Reshaping a nanobody against a Rhodobacterales AIG2-like protein

The target was a gamma-glutamylcyclotransferase AIG2-like domain-containing protein from Rhodobacterales, possibly a single domain of it: MTNFFGYGSLVNLKTHKYLNPHPTEIEGWKREWVSSSIHNIAFLSVIPCNFTILQGMRASTKNIGWHALDSRETGYKRHDLPQYGMQMYIGDPAYIDKNIKKPILLSYLDCVIQGFYQHFGREGVAAFFQTTNNWDHPILDDRNSPQYPRSTILSENELNLVNKHLENL

The starting nanobody, numbered sequentially along its chain, was: QVQLVESGGGLVQPGGSLRLSCVASGFTISRFFMNWFRQAPGKEREFVAGVNPGGSYQYYADSVKGRFTVSRDDAKNTVYLQMNSLKPEDTGVYYCKRGPEGSTGGLWGQGTQVTVSS

All structures and outcomes here were computed, and none was tested by experiment.

In the first round, the predicted effect of aspartate in place of the binder's Asn52, in CDR2, was much weaker binding. The asparagine had hydrogen-bonded to the backbone of target Gln118, and the variant could not be placed reliably. Aspartate lacks the amide's hydrogen donor, which may have mattered.

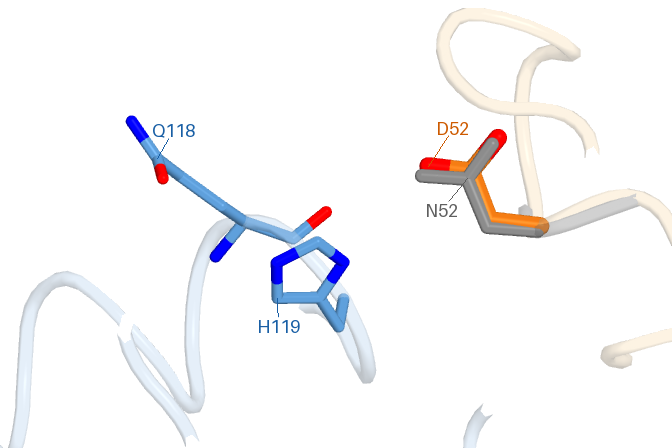
Aspartate in place of Asn52 near target Gln118 and His119, with the old side chain gray, the new one orange and target residues blue. Here and below, any dashes link polar atoms that lie close in one sampled model; a bond that most other predictions lack is treated as absent in the text.

For glycine in place of Thr104, in CDR3, the predicted change in binding was a large decrease. The threonine had only grazed target Glu27, so its contacts did not explain why the modelled complex became uncertain.

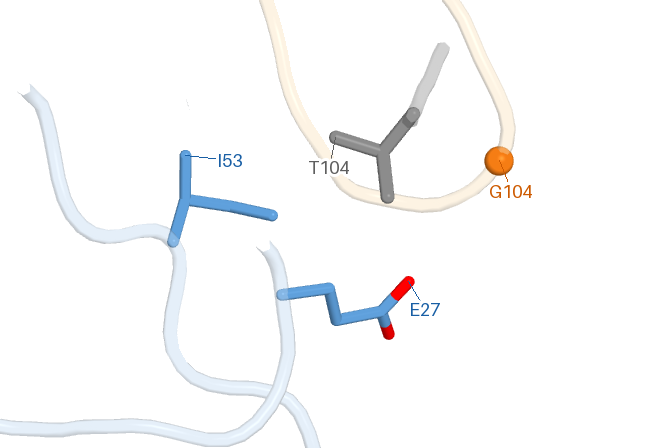
Glycine in place of Thr104, near target Glu27 and Ile53.

According to the prediction, lysine in place of Arg31, glycine in place of Pro100 and histidine in place of Gly105 together made the binder far worse at holding the target. Arg31 in CDR1 had formed a salt bridge with target Glu123. In CDR3, Pro100 had rested against target Pro23, Thr24, Glu25 and Phe120, while Gly105 had no steady partner. No dependable pose emerged, and no single swap could be blamed.

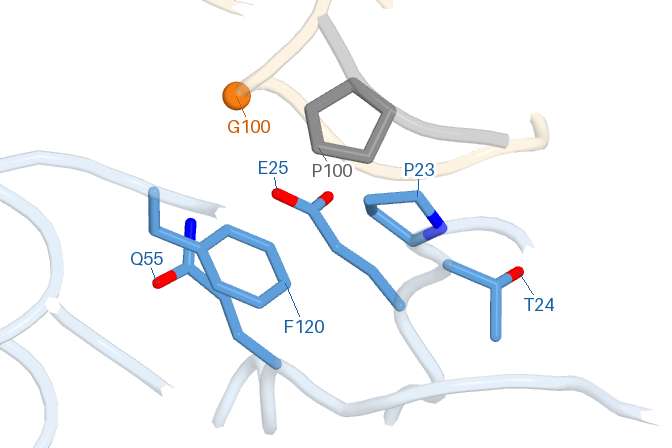
Glycine in place of Pro100, near target Pro23, Thr24, Glu25 and Phe120.

A variant with leucine in place of Phe33, arginine in place of Glu101 and histidine in place of Gly105 was predicted to be a much stronger binder than the start, and it became the current lead. Leu33 in CDR1 kept the contact with target Pro23 and added Phe120, a nonpolar pairing suited to leucine. Glu101 in CDR3 had hydrogen-bonded to target His22, Thr24 and Glu25, whereas arginine merely brushed Glu25. His105 found no steady partner. The binder's Phe32 also reached target Glu123, and its Pro100 left Pro23. The credit belonged to the swaps as a set.

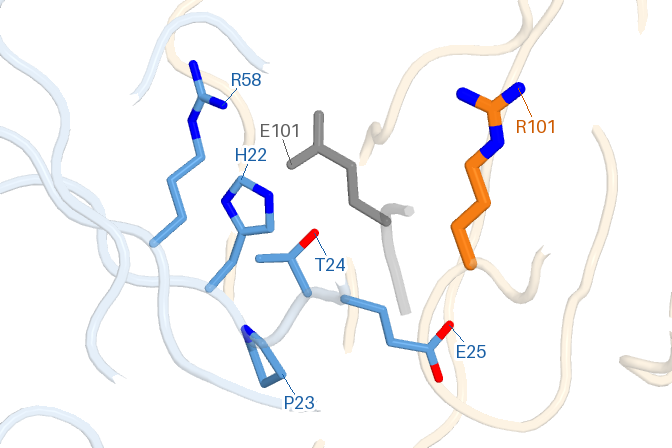
Arginine in place of Glu101, near target His22, Thr24 and Glu25.

The expected effect of serine in place of Tyr57, phenylalanine in place of Tyr59 and leucine in place of Arg101 was a steep loss of binding. Tyr57 in CDR2 had lain against target Leu13 and His119, and nearby Tyr59 had covered His22, Pro23 and His119, hydrogen-bonding to the last. Removing a ring and that bond together may have left too little to anchor the complex, which had no reliable arrangement.

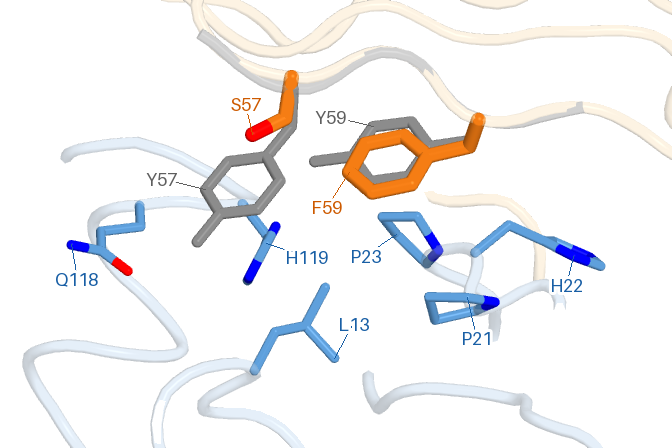
Serine in place of Tyr57 and phenylalanine in place of Tyr59, near target Leu13, His22, Pro23 and His119.

With methionine in place of Leu33, computed binding fell sharply, and the binder's position became uncertain. Methionine is also nonpolar, so the spot against target Pro23 and Phe120 seemed sensitive to shape.

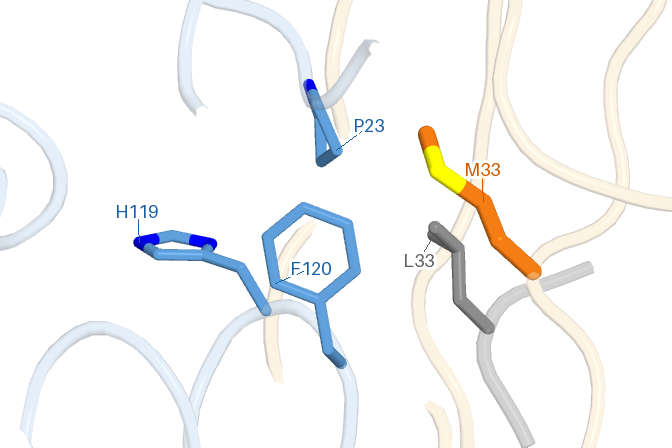
Methionine in place of Leu33, near target Pro23 and Phe120.

According to the prediction, tyrosine in place of Asn52 left the binder with a far poorer hold and no trustworthy pose. Like aspartate, tyrosine lacks the small amide that had bonded to the backbone of target Gln118, and it needs much more room.

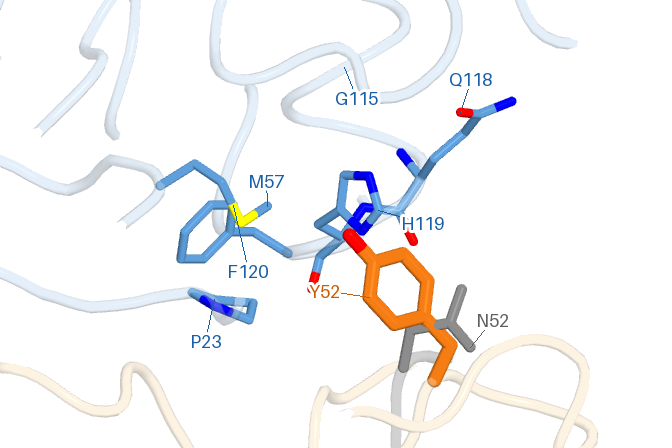
Tyrosine in place of Asn52, near target Gln118, His119 and Phe120.

Built from the current lead, a variant with tyrosine in place of Leu33 was modelled as a much weaker binder that could not be placed with confidence. Phenylalanine had fitted here at the start, so the added hydroxyl may have been unwelcome beside target Pro23 and Phe120.

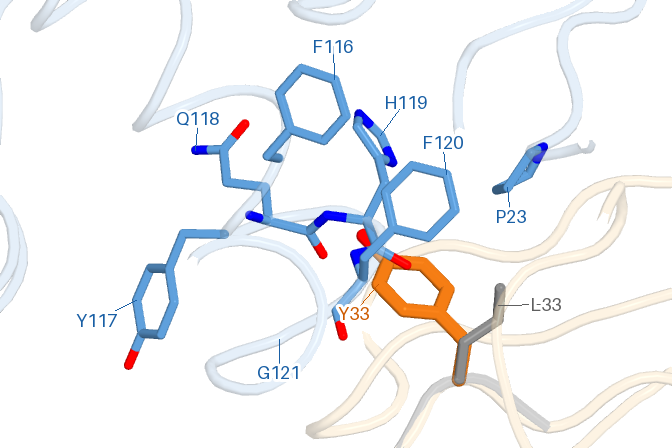
Tyrosine in place of Leu33, near target Pro23, His119 and Phe120.

The predicted effect of glycine in place of Pro100, this time alone, was stronger binding, and the swap joined the current lead. Proline had pressed against target Thr24, Glu25 and Phe120. Glycine instead made a backbone hydrogen bond to Glu25, perhaps helped by its flexibility. The pose shifted: the binder's Arg31 regained its salt bridge with target Glu123 and its Asn52 met His119, while its Phe32, Leu33 and Tyr57 left target Glu123, Phe120 and Leu13, respectively. A swap from an earlier unsuccessful group had thus helped in a new background.

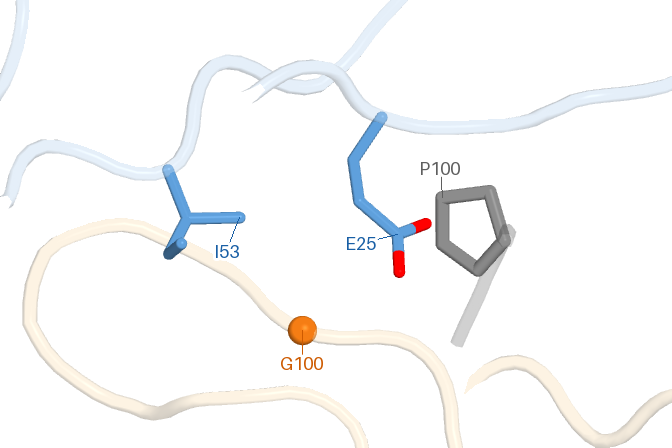
Glycine in place of Pro100, near target Glu25 and Ile53.

For threonine in place of Leu33, tyrosine in place of Asn52 and glutamate in place of Arg101, the predicted change was a large drop in binding, with no credible pose. Leu33 had touched target Pro23, Asn52 had held Gln118 and His119, and Arg101 by now lay against Gln55, Glu123 and Ala127. Glutamate might have been repelled by Glu123, but tyrosine at 52 had already fared badly alone.

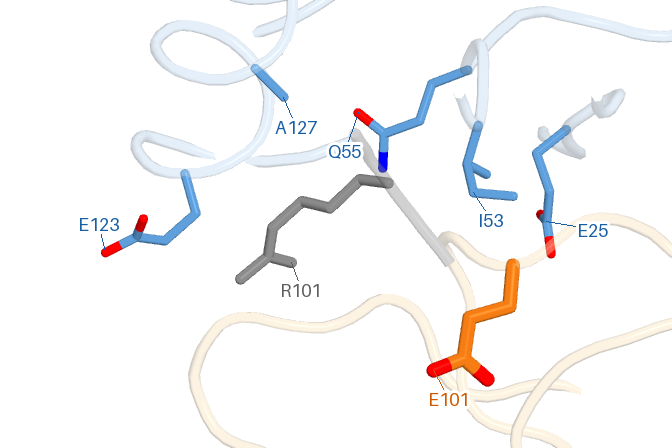
Glutamate in place of Arg101, near target Gln55, Glu123 and Ala127.

According to the prediction, isoleucine in place of Lys97, at the base of CDR3, loosened the binder's hold. Lysine had formed a salt bridge with target Glu25, whereas uncharged isoleucine made no lasting contact. The binder's Gly100 also lost its bond to Glu25, suggesting that the charge pair helped seat the loop.

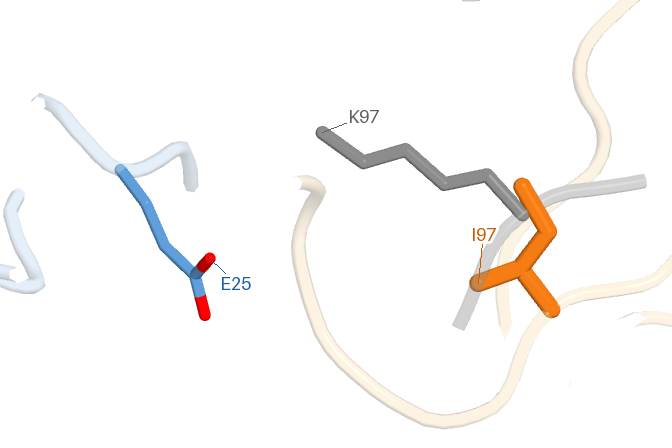
Isoleucine in place of Lys97, near target Glu25.

The variant with only phenylalanine in place of Tyr59 was computed to be a weaker binder than the current lead. The ring still covered target His22 and Pro23 and lay against His119, but without a hydroxyl it lost the hydrogen bond to His119. The binder's Tyr57 also slipped off that histidine.

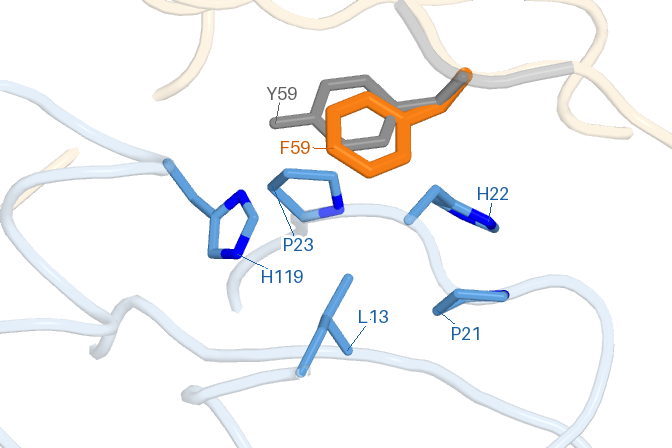
Phenylalanine in place of Tyr59, near target His22, Pro23 and His119.

The expected effect of serine in place of Gly100 was weaker binding. Serine traded glycine's backbone bond to target Glu25 for hydrogen bonds to Glu25 and Gln55, but the binder's Arg101 came away from Gln55 and Glu123. The new bonds apparently did not repay that disturbance.

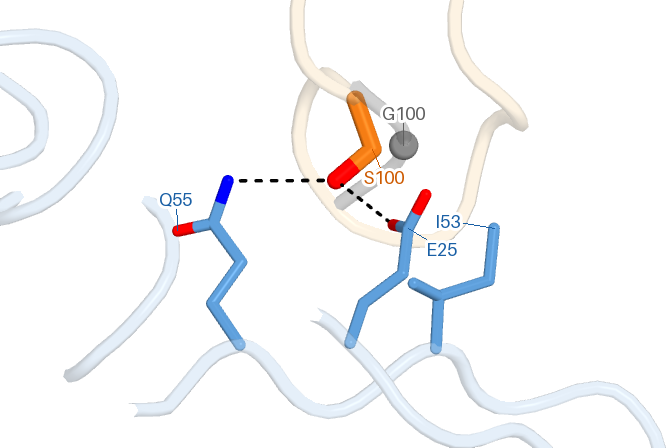
Serine in place of Gly100, near target Glu25 and Gln55.

With glycine in place of Arg31, predicted binding increased, and this variant became the current lead. Arginine had leaned on target Glu123 and formed a salt bridge with it, while glycine only skimmed Phe120 and Glu123. The contacts did not explain the gain, though an exposed salt bridge can be worth little in water.

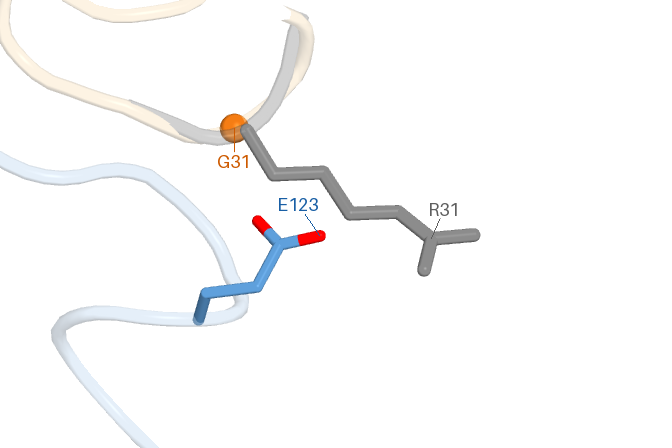
Glycine in place of Arg31, near target Glu123.

According to the prediction, arginine in place of Gly99, in CDR3, made the binder far worse at holding the target. Glycine had made only glancing contact with target Glu25, and the variant had no dependable pose. Despite the opposite charge nearby, there may have been no room for arginine.

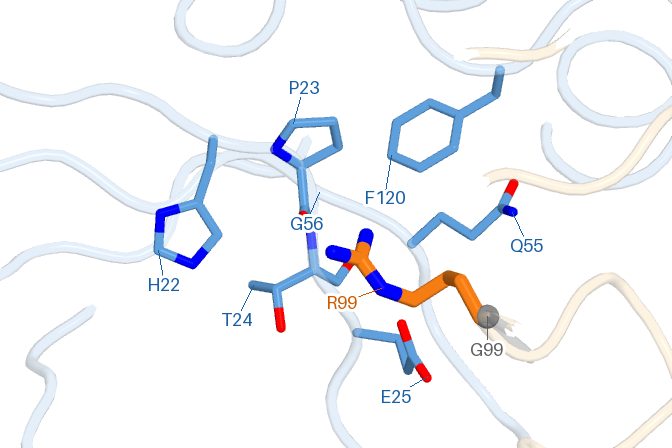
Arginine in place of Gly99, near target Thr24, Glu25 and Gln55.

A variant with tyrosine in place of Pro53, in CDR2, was expected to bind far more weakly than the current lead. Proline had nestled against target Phe120 and Gly121, but tyrosine kept only Gly121. A compact, rigid ring seemed to suit that surface better.

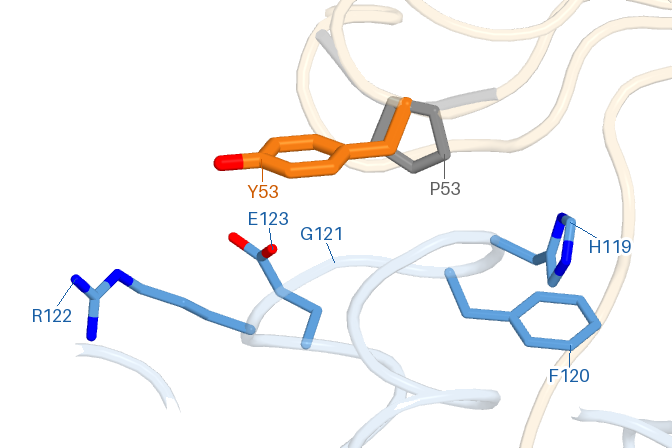
Tyrosine in place of Pro53, near target Phe120 and Gly121.

The modelled effect of asparagine in place of Gly100 was much weaker binding. Asparagine still hydrogen-bonded to target Glu25, but the binder's Gly102 lost its backbone pairing with target Ile53, its Arg101 left Gln55 and its Asn52 left His119. As with serine, a side chain here appeared to unsettle the loop.

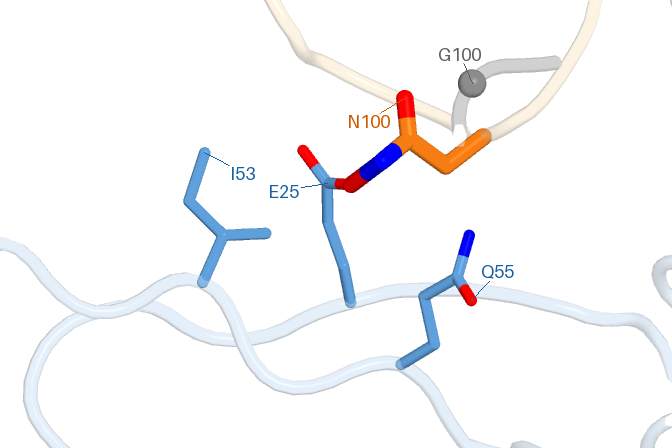
Asparagine in place of Gly100, near target Glu25, Ile53 and Gln55.

For tryptophan in place of Tyr59, valine in place of Thr104 and asparagine in place of His105, computed binding decreased greatly. Tryptophan covered target His22, Pro23 and His119 but lost the hydrogen bond, as phenylalanine had. The binder's Tyr57 left target His119, and its Lys65 lost a bond to Asn20. Positions 104 and 105 hardly met the target before or after, although their share of the loss was not isolated.

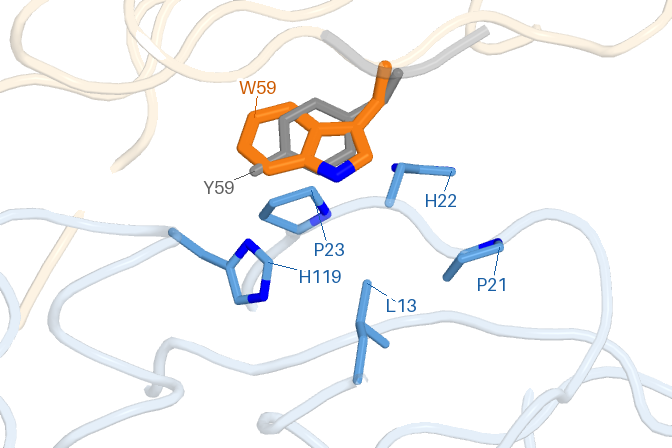
Tryptophan in place of Tyr59, near target His22, Pro23 and His119.

The best design overall carried Gly31, Leu33, Gly100, Arg101 and His105, and was predicted to bind far better than the start, with a confidently modelled interface: QVQLVESGGGLVQPGGSLRLSCVASGFTISGFLMNWFRQAPGKEREFVAGVNPGGSYQYYADSVKGRFTVSRDDAKNTVYLQMNSLKPEDTGVYYCKRGGRGSTHGLWGQGTQVTVSS

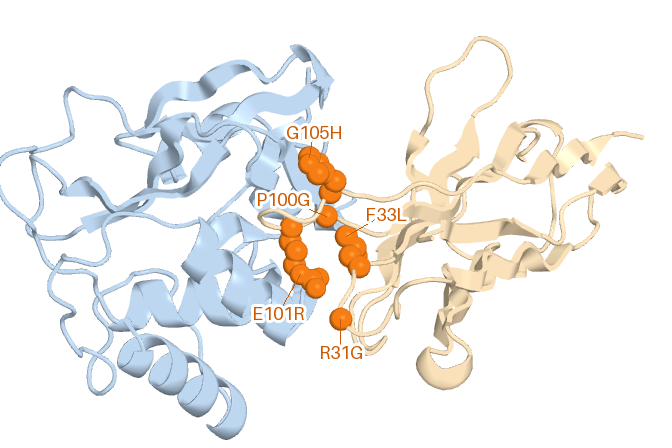
The final complex, with the target pale blue, the binder pale orange and the changed side chains as orange spheres.

Against this target, the predictions favored a small amide at binder position 52 for the Gln118 backbone, proline at 53 against Phe120 and Gly121, and tyrosine at 59 to cover His22 and Pro23 and bond to His119. Leucine at 33 against target Pro23 and tyrosine at 57 against Gln118 and His119 completed that patch. From the binder's framework, Phe47 met target His22, while Asp62 and Lys65 bonded to Asn20.

In CDR3, the predictions favored a positive charge at 97 for target Glu25 and glycines at 99 and 100, with the binder's Arg101 against target Gln55, Glu123 and Ala127 and its Gly102 paired with the Ile53 backbone. Position 31 did better as glycine than as arginine. The swaps to avoid, on these predictions, were bulky side chains at 52, 53 or 99, methionine or tyrosine at 33, loss of the hydroxyl at 59, glycine at 104, and polar side chains at 100 that bought hydrogen bonds at their neighbors' expense.